The target was proline iminopeptidase from the Telluria group.

Target sequence: MDQGITAPLRFGLSERIIQSLTEVFSRFPEVEEVLVHGSRATGGYKPHSDIDLAVIAPAMTEREFSRLWNMLDDLPILFKLDVVLFEQVTRPALKQNIQDKGVPLYRRADLDQPGPGEPGDPGRTGTVR

Starting minibinder sequence: SKEELKKLFEQAQKVLDAYYELGYSQLSEEEKKVFKKTFGLFYSKGDVRAGIKEFKRLFYSLKF

Modelled complex:
């Protein structure tokens, strides 16, 4: 039952959870970035705290966001996911909090960069099957 | 109590991570005990994902 012995967890979340989330986001080209906000971004979280996510996706339609939400909701994760589309956030305090304290979880631009020693490698990080 | 439920949630989430990383047979005896308590019925029916959804539904209906 040893946790946290090797290295601190990002946002207090296991690597399985982080990878599950980022794999879903990678399937939606309109998602440019996803920020963790709320207690897991600031470090004030409890072990059962929600995962608060702000999706930066200016070109994403409401239908596409619903598909994204359904895929996230279907993940084998017990934590409650609180997902907002940043461009649809109207409450100024929430928008400011996301802008001021949001921490990147996923950036599409990072997926498109080849490693320093592998220019032109067509490899991908995940299989879509 | 609420504290017992929060502890169960924490144990359930940890054992779920271990289950997806290692598989049931590689879980420790303590992990198997927690897994059977939380997801065992659904696992025996071949549908752990349904068990996850039901656990979430019940847990969140109790208001934390």
């Amino acid at each position: 039952m040893d946790q946290g012995i090797t290295a601190p967890l990002r946002f207090g979340l296991s690597e399985r959870i982080i990878q599950s989330l980022t794999e879903v986001f990678s399937r939606f080209p309109e998602v440019e970035e996803v920020l963790v906000h709320g207690s897991r971004a600031t470090g004030g979280y409890k072990p059962h705290s929600d995962i608060d996510l702000a999706v930066i996706a200016p070109a994403m339609t409401e239908r596409e966001f619903s598909r994204l939400w359904n895929m996230l909701d279907d993940l084998p994760i017990l934590f409650k996911l609180d997902v907002v589309l940043f461009e649809q956030v109207t409450r100024p305090a929430l928008k400011q909090n996301i802008q001021d304290k949001g921490v990147p979880l996923y950036r599409r631009a990072d997926l498109d960069q080849p490693g320093p020693g592998e220019p032109g490698d067509p490899g991908r990080t995940g299989t879509v099957r | 109590s609420k504290e017992e439920l929060k502890k169960l949630f924490e144990q359930a989430q940890k054992v779920l991570d271990a289950y997806y990383e290692l598989g049931y047979s590689q879980l420790s005896e303590e992990e198997k005990k927690v897994f059977k308590k939380t997801f065992g019925l659904f696992y025996s029916k071949g549908d752990v994902r349904a068990g996850i959804k039901e656990f979430k539904r019940l847990f969140y209906s109790l208001k934390f």

All structures and effects on binding described here were computed, and none has been tested experimentally.

The first candidate carried Lys6Asp, and its predicted binding strength was higher than that of the parent sequence, the best design up to that point. In binder helix 1, Lys6 had packed against target His48, whereas Asp6 hydrogen-bonded to it. A short carboxylate plausibly made a better partner for the imidazole than a flexible cation. Binder Phe9 also reached target Pro47, Phe59 met His48, and Lys56 gained a hydrogen bond to the Phe79 backbone. Asp6 was carried forward.

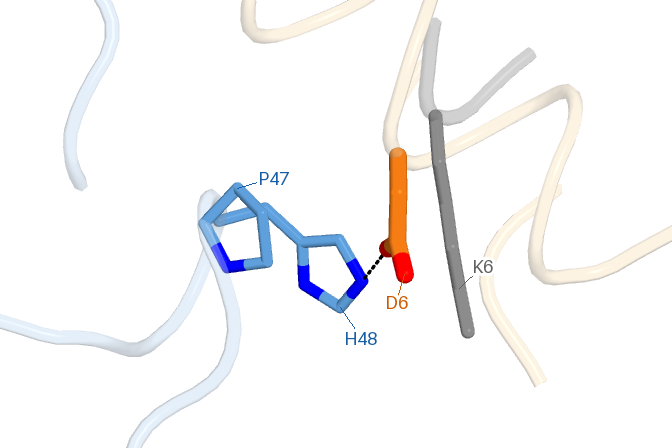
Lys6Asp near target Pro47 and His48, with the old binder laid onto the new pose; in close-ups, old side chains are gray, new ones orange and target residues blue. Here and below, any dashes link polar atoms that lie close in one sampled model; the text counts only contacts that most of the models share.

Tyr20Arg was predicted to weaken binding. Tyr20, in helix 1, had packed against target Arg16 and Pro76. Arginine kept those contacts and hydrogen-bonded to the Pro76 backbone, but it brought a positive charge close to Arg16, whose salt bridge with binder Asp17 disappeared. Repulsion probably outweighed the added hydrogen bond.

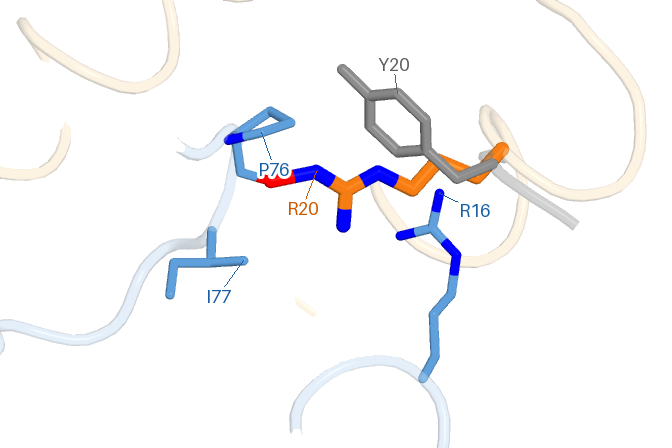
Tyr20Arg with target Arg16, Pro76 and Ile77.

The Gln13Trp/Phe59Gln candidate was modeled as a greatly impaired binder. Gln13, in helix 1, had hydrogen-bonded to the backbone of target Leu78 and packed against Leu78 and Phe79, while Phe59, in helix 3, had lain against His48. The variant could not be placed reliably on the target. Crowding by tryptophan or loss of the phenyl ring could have been responsible.

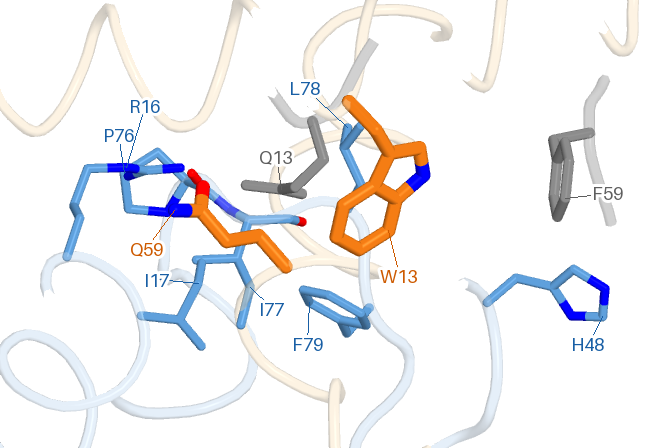
Gln13Trp/Phe59Gln laid onto the parent pose, with target Arg16, Ile17, His48 and Pro76 through Phe79.

The computed effect of Glu31Gln on binding was favorable. This substitution removed a negative charge from helix 2, but neither residue made steady contact with the target. The only change at the interface was loss of the salt bridge between binder Arg49 and target Asp74, so the contacts did not explain the gain. Gln31 entered the parent sequence.

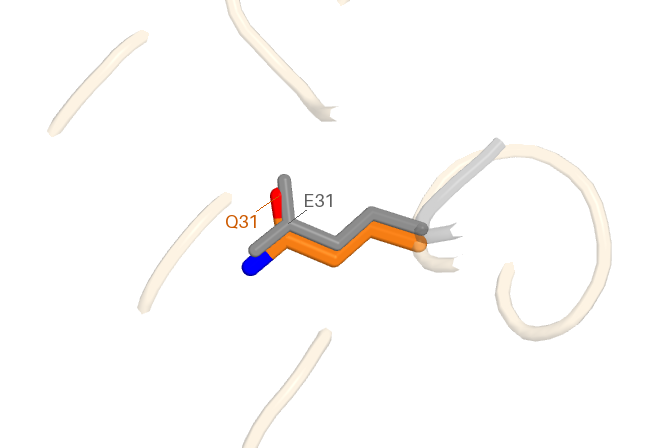
Glu31Gln, with no target residue close enough to be drawn.

For Val34Ile, predicted binding strength seemed about level with the parent sequence. Neither valine nor the slightly larger isoleucine engaged the target consistently from this helix 2 position. The salt bridge from binder Arg49 to target Asp74 returned without evident benefit, suggesting that it counted for little. Val34 was retained.

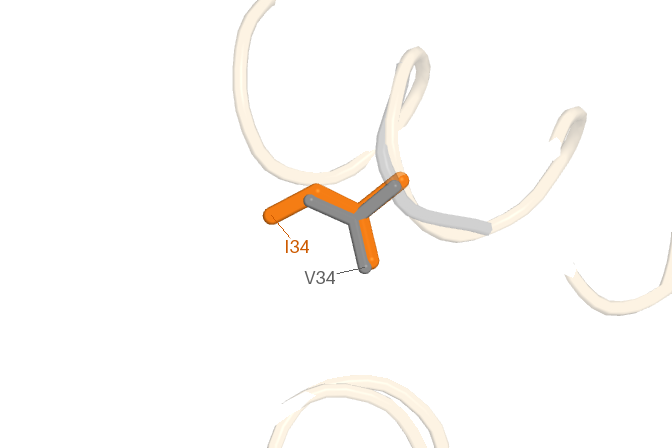
Val34Ile, with no target residue within drawing distance.

Leu16Ala weakened modeled binding severely. Binder Leu16, in helix 1, had packed against target Leu78, but alanine only grazed target Arg16. Binder Phe39 lost its contact with Leu78 as well, and a new salt bridge from Lys53 to target Asp74 did not compensate. Shortening the side chain probably opened a gap in the hydrophobic pocket around Leu78.

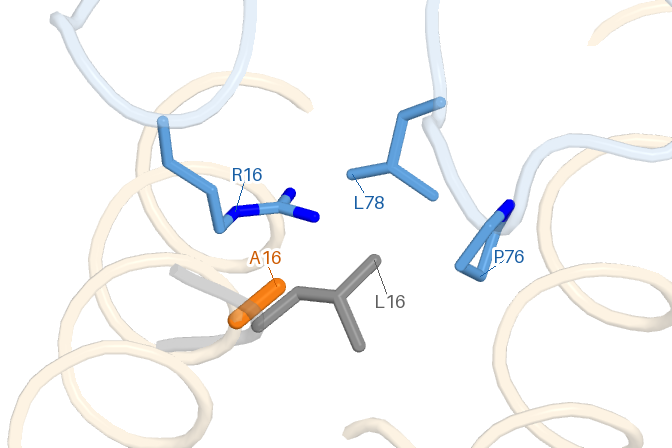
Leu16Ala with target Arg16, Pro76 and Leu78.

The Phe59Val candidate was judged a much poorer binder in the prediction. Valine no longer made the steady contact with target His48 that phenylalanine had, and neighboring binder Tyr60 lost its hydrogen bond to the target Leu78 backbone, although the Arg49 salt bridge reappeared. An aromatic ring at position 59 may have helped hold this end of helix 3 in place, which a small, branched side chain would do less well.

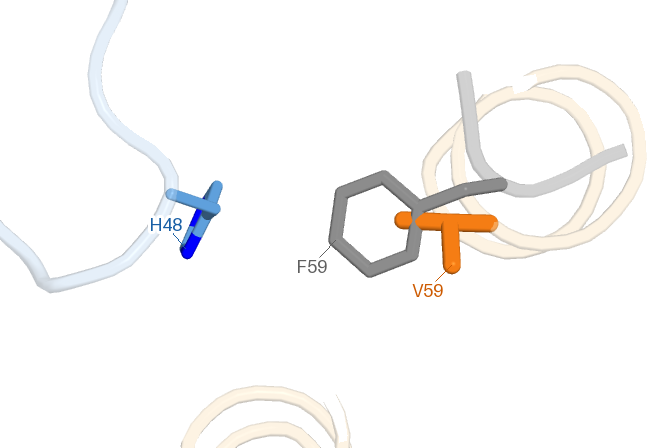
Phe59Val with target His48.

The predicted effect of Ile52Phe/Lys53Tyr was strongly detrimental. In helix 3, Ile52 had packed against target Pro76 and Leu78, while Lys53 had no persistent target contact in this parent sequence. With both replaced by aromatic residues, no credible complex emerged. Excess bulk at the already packed position 52 was a plausible cause, but the two substitutions were not separated.

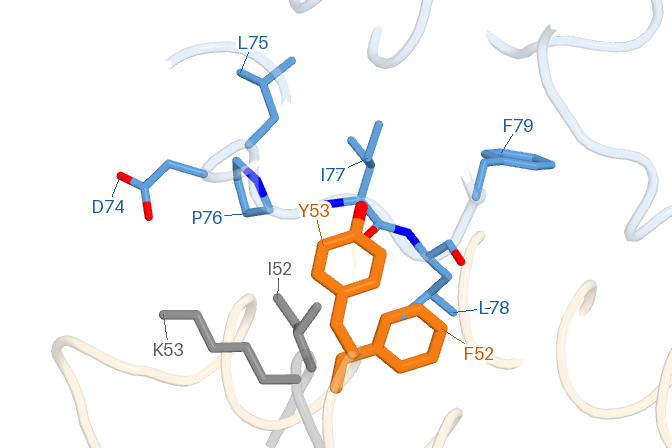
Ile52Phe/Lys53Tyr laid onto the parent pose, with target Asp74 through Phe79.

With Tyr20Asn/Phe39Val, computed binding strength fell far below that of the parent sequence. Tyr20 had covered target Arg16 and Pro76, and Phe39 had reached target Leu78 from helix 2. The position of the variant on the target was uncertain. Both substitutions exchanged a ring for a smaller side chain and presumably removed packing surface, though their individual shares remained unknown.

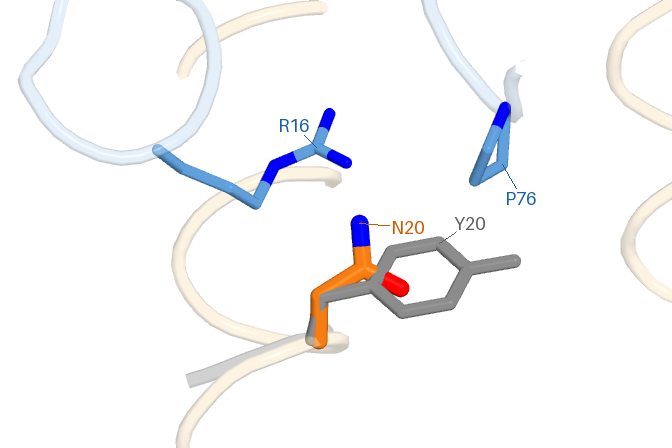
Tyr20Asn from the double variant, laid onto the parent pose, with target Arg16 and Pro76.

Glu10Ile/Arg49Gln was expected to weaken binding. In helix 1, Ile10 packed against target Pro47, which glutamate had only brushed. In helix 3, Arg49 had hydrogen-bonded to the target Asp74 backbone and packed against Pro76, whereas the shorter Gln49 scarcely reached either. The loss at position 49 may have exceeded any benefit from the nonpolar contact at position 10.

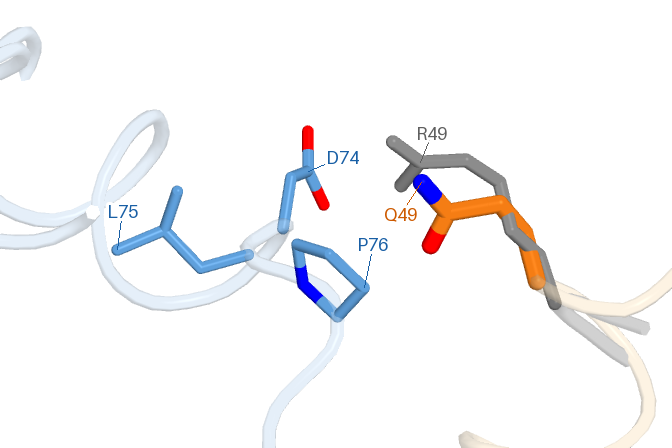
Arg49Gln from the double variant, with target Asp74, Leu75 and Pro76.

The Phe9His/Tyr60Phe candidate was classed as an impaired binder by the modeling. In helix 1, His9 kept the contacts of phenylalanine with target His48, Leu78 and Phe79 and hydrogen-bonded to the Leu78 backbone, but lost Pro47. In helix 3, Phe60 still packed against target Lys80 but, lacking a hydroxyl, gave up the hydrogen bonds to the Leu78 and Lys80 backbones. Binder Gln13 gained contact with target Ile17, and the Arg49 salt bridge formed again. Either the smaller, more polar ring or the missing hydroxyl could have caused the decline.

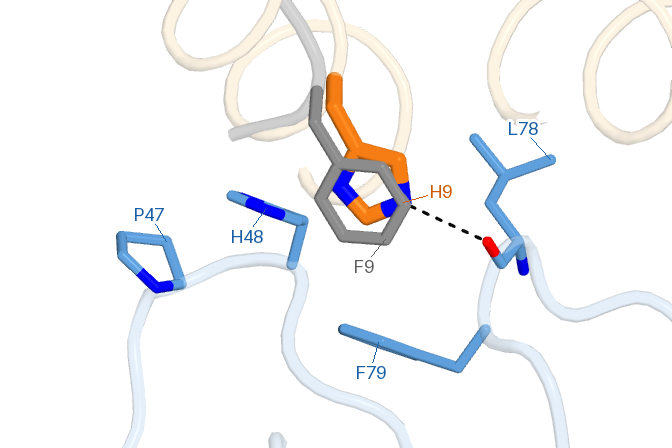
Phe9His from the double variant, with target Pro47, His48, Leu78 and Phe79.

The modeled effect of Tyr60Leu on binding was highly unfavorable. Binder Tyr60 had hydrogen-bonded to the backbones of target Leu78 and Lys80 and packed against Lys80, whereas leucine held no steady contact. Hydrophobicity alone appeared insufficient here, with the target loop favoring the reach and hydroxyl of tyrosine.

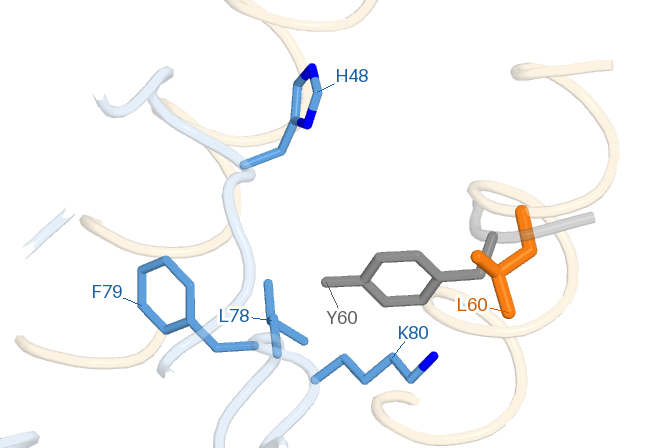
Tyr60Leu with target His48, Leu78, Phe79 and Lys80.

Predicted binding strength for Tyr20Trp/Glu21Gln seemed lower than for the parent sequence. Trp20 packed against target Arg16 and Pro76 as tyrosine had, and binder residue 21, also in helix 1, remained at the margin of Arg16. The contacts therefore offered no explanation. A poorer fit of the larger ring, or removal of a negative charge near the arginine, may have contributed.

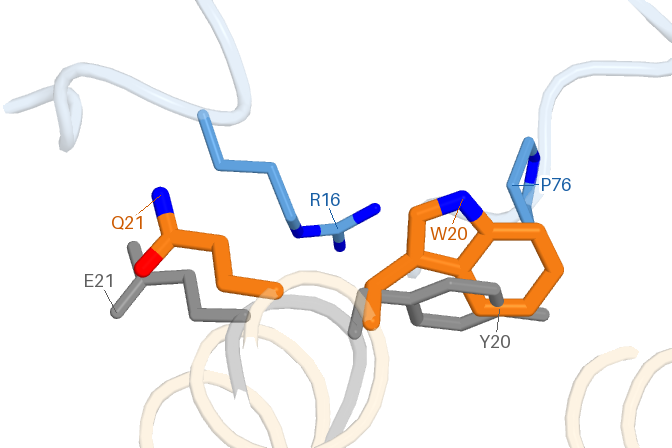
Tyr20Trp/Glu21Gln with target Arg16 and Pro76.

Phe9Trp/Phe59Tyr was computed to strengthen binding. Trp9 preserved the packing against target Pro47, His48, Leu78 and Phe79 and added a hydrogen bond to the Leu78 backbone, consistent with an indole offering both a broad surface and an NH donor. Tyr59 remained aromatic but made only marginal contact with His48, and binder Lys53 formed a salt bridge with target Asp74. The contacts pointed toward Trp9, although neither substitution was examined alone. Both were carried forward.

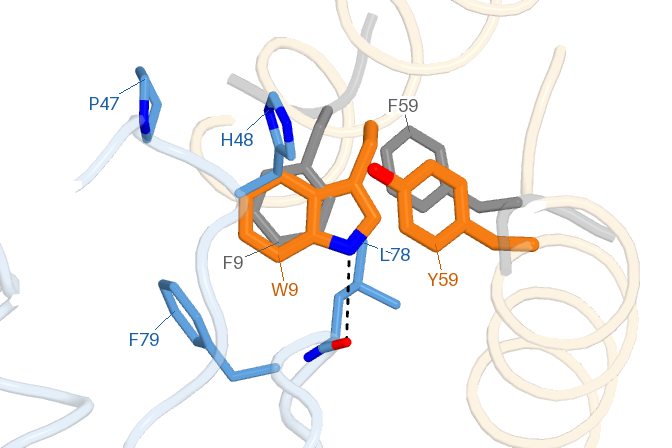
Phe9Trp/Phe59Tyr with target Pro47, His48, Leu78 and Phe79.

The Gln13Leu candidate was predicted to be a severely impaired binder. Leucine packed against target Leu78 and Phe79 as glutamine had, but could not hydrogen-bond to the Leu78 backbone. Despite its nonpolar neighbors, binder position 13 seemed to need an amide, probably because covering a polar backbone group without supplying a partner is costly.

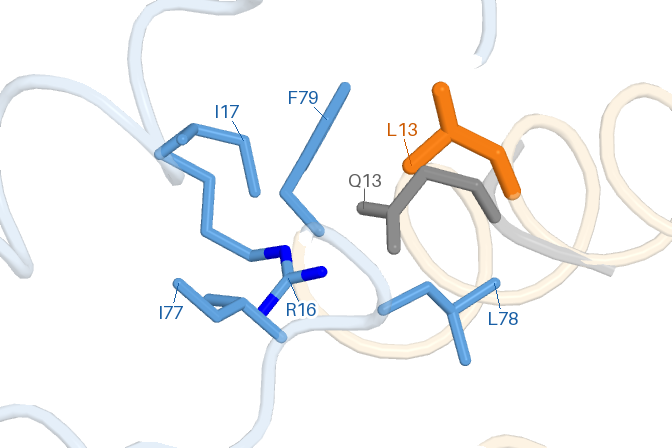
Gln13Leu with target Arg16, Ile17, Ile77, Leu78 and Phe79.

The effect of Trp9Ser/Asp17Trp on predicted binding was sharply negative. Trp9 had spanned target Pro47, His48, Leu78 and Phe79, while Asp17, further along helix 1, had hydrogen-bonded to target Ser14 and formed a salt bridge with Arg16. No dependable binding mode was obtained. Serine offered little packing surface and tryptophan no negative charge, so either change might have disrupted the interface.

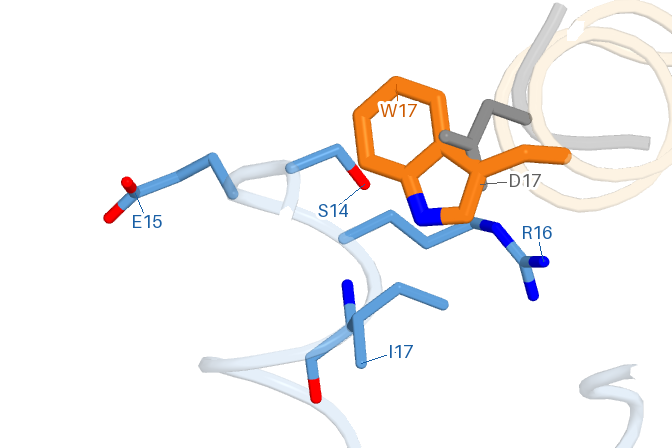
Asp17Trp from the double variant, laid onto the parent pose, with target Ser14, Glu15, Arg16 and Ile17.

For Ala12Phe/Tyr60Leu, modeled binding strength was much lower than for the parent sequence. In helix 1, Phe12 packed against target Leu78, which alanine had hardly reached, but binder Trp9 lost its hydrogen bond to that residue and Phe39 lost its contact with it. Leu60 packed against target Lys80 without the backbone hydrogen bonds of tyrosine. Tyr60Leu had already been very damaging alone, so any crowding by Phe12 could only be suspected.

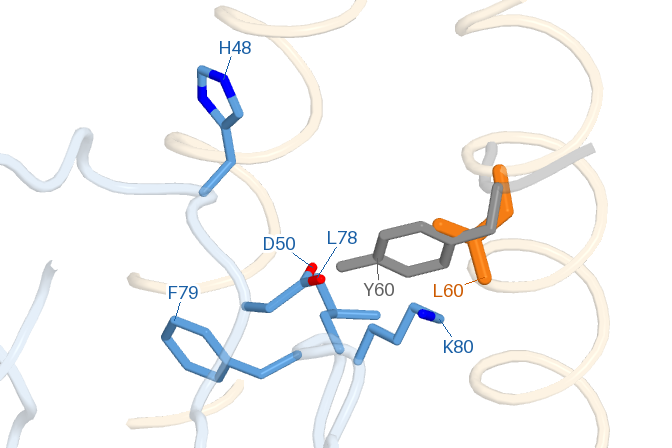
Tyr60Leu from the double variant, with target His48, Asp50, Leu78, Phe79 and Lys80.

Leu16Phe was expected to weaken binding drastically. Binder Leu16 had rested against target Leu78, and the phenylalanine variant gave no trustworthy arrangement of the two chains. Together with the alanine result, this suggested a closely fitted site, which leucine filled, alanine underfilled and a rigid ring overfilled.

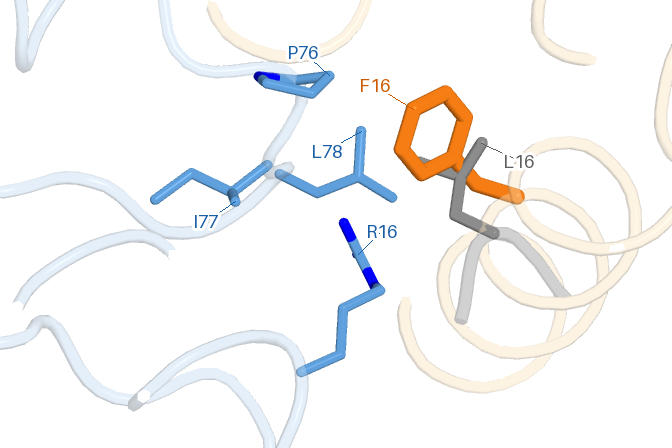
Leu16Phe laid onto the parent pose, with target Arg16, Pro76, Ile77 and Leu78.

The Lys56Glu candidate emerged from the modeling as a far weaker binder. From helix 3, Lys56 had hydrogen-bonded to the backbones of target Ile77 and Phe79 while packing against Leu78. The variant could not be positioned with confidence. The lysine ammonium group presumably donated to backbone carbonyls, which a carboxylate would instead repel.

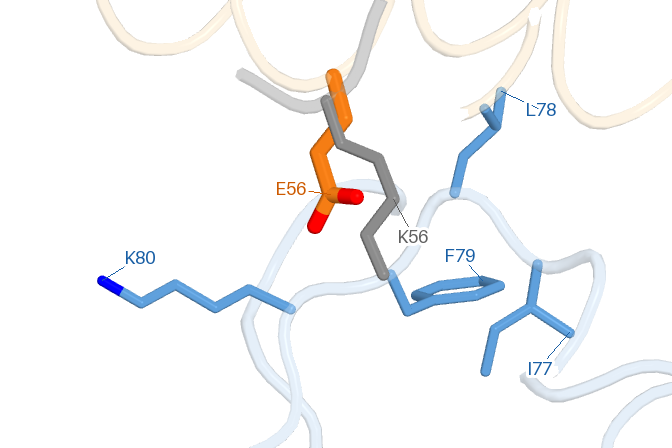
Lys56Glu laid onto the parent pose, with target Ile77, Leu78, Phe79 and Lys80.

The best design overall was Lys6Asp/Phe9Trp/Glu31Gln/Phe59Tyr. Its interface was modeled with confidence, and it was predicted to bind far better than the starting minibinder.

Final sequence: SKEELDKLWEQAQKVLDAYYELGYSQLSEEQKKVFKKTFGLFYSKGDVRAGIKEFKRLYYSLKF

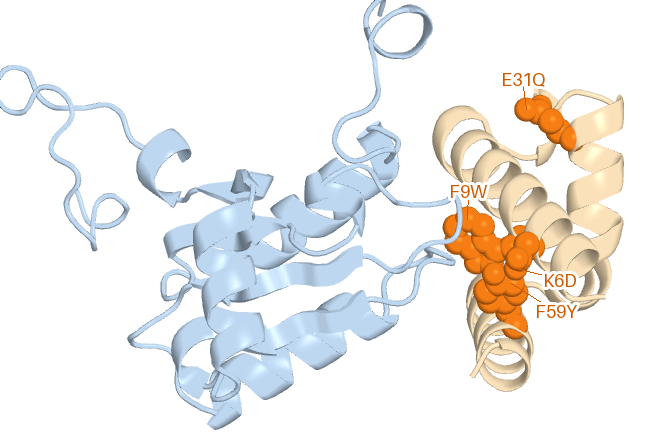
The final complex, with the target pale blue, the binder pale orange and side chains that differ from the start shown as orange spheres.

The predictions favored a binder that enclosed target Leu78 and supplied hydrogen bonds to the loop backbone from Ile77 to Lys80. Binder Trp9, Leu16, Phe39, Phe55 and Lys56 surrounded Leu78, with Ile52 against nearby Pro76. Single substitutions gave the clearest support for a medium-sized aliphatic side chain at position 16, an amide at 13, a long cationic donor at 56, an aromatic ring at 59 and tyrosine at 60. A large ring with a donor appeared to suit position 9, and neutral glutamine was preferred at 31 for reasons the contacts did not reveal.

Around this core, the models favored Asp6 against target His48 and retained Asp17 against Ser14 and Arg16, Tyr20 over Arg16 and Pro76, and Arg49 at the Asp74 backbone. Salt bridges to Asp74 came and went without tracking the outcome. The predictions argued against positive charge beside target Arg16, negative charge at binder position 56, shrinking or enlarging binder Leu16, and replacing the backbone-bonding Gln13 or Tyr60 with purely nonpolar side chains.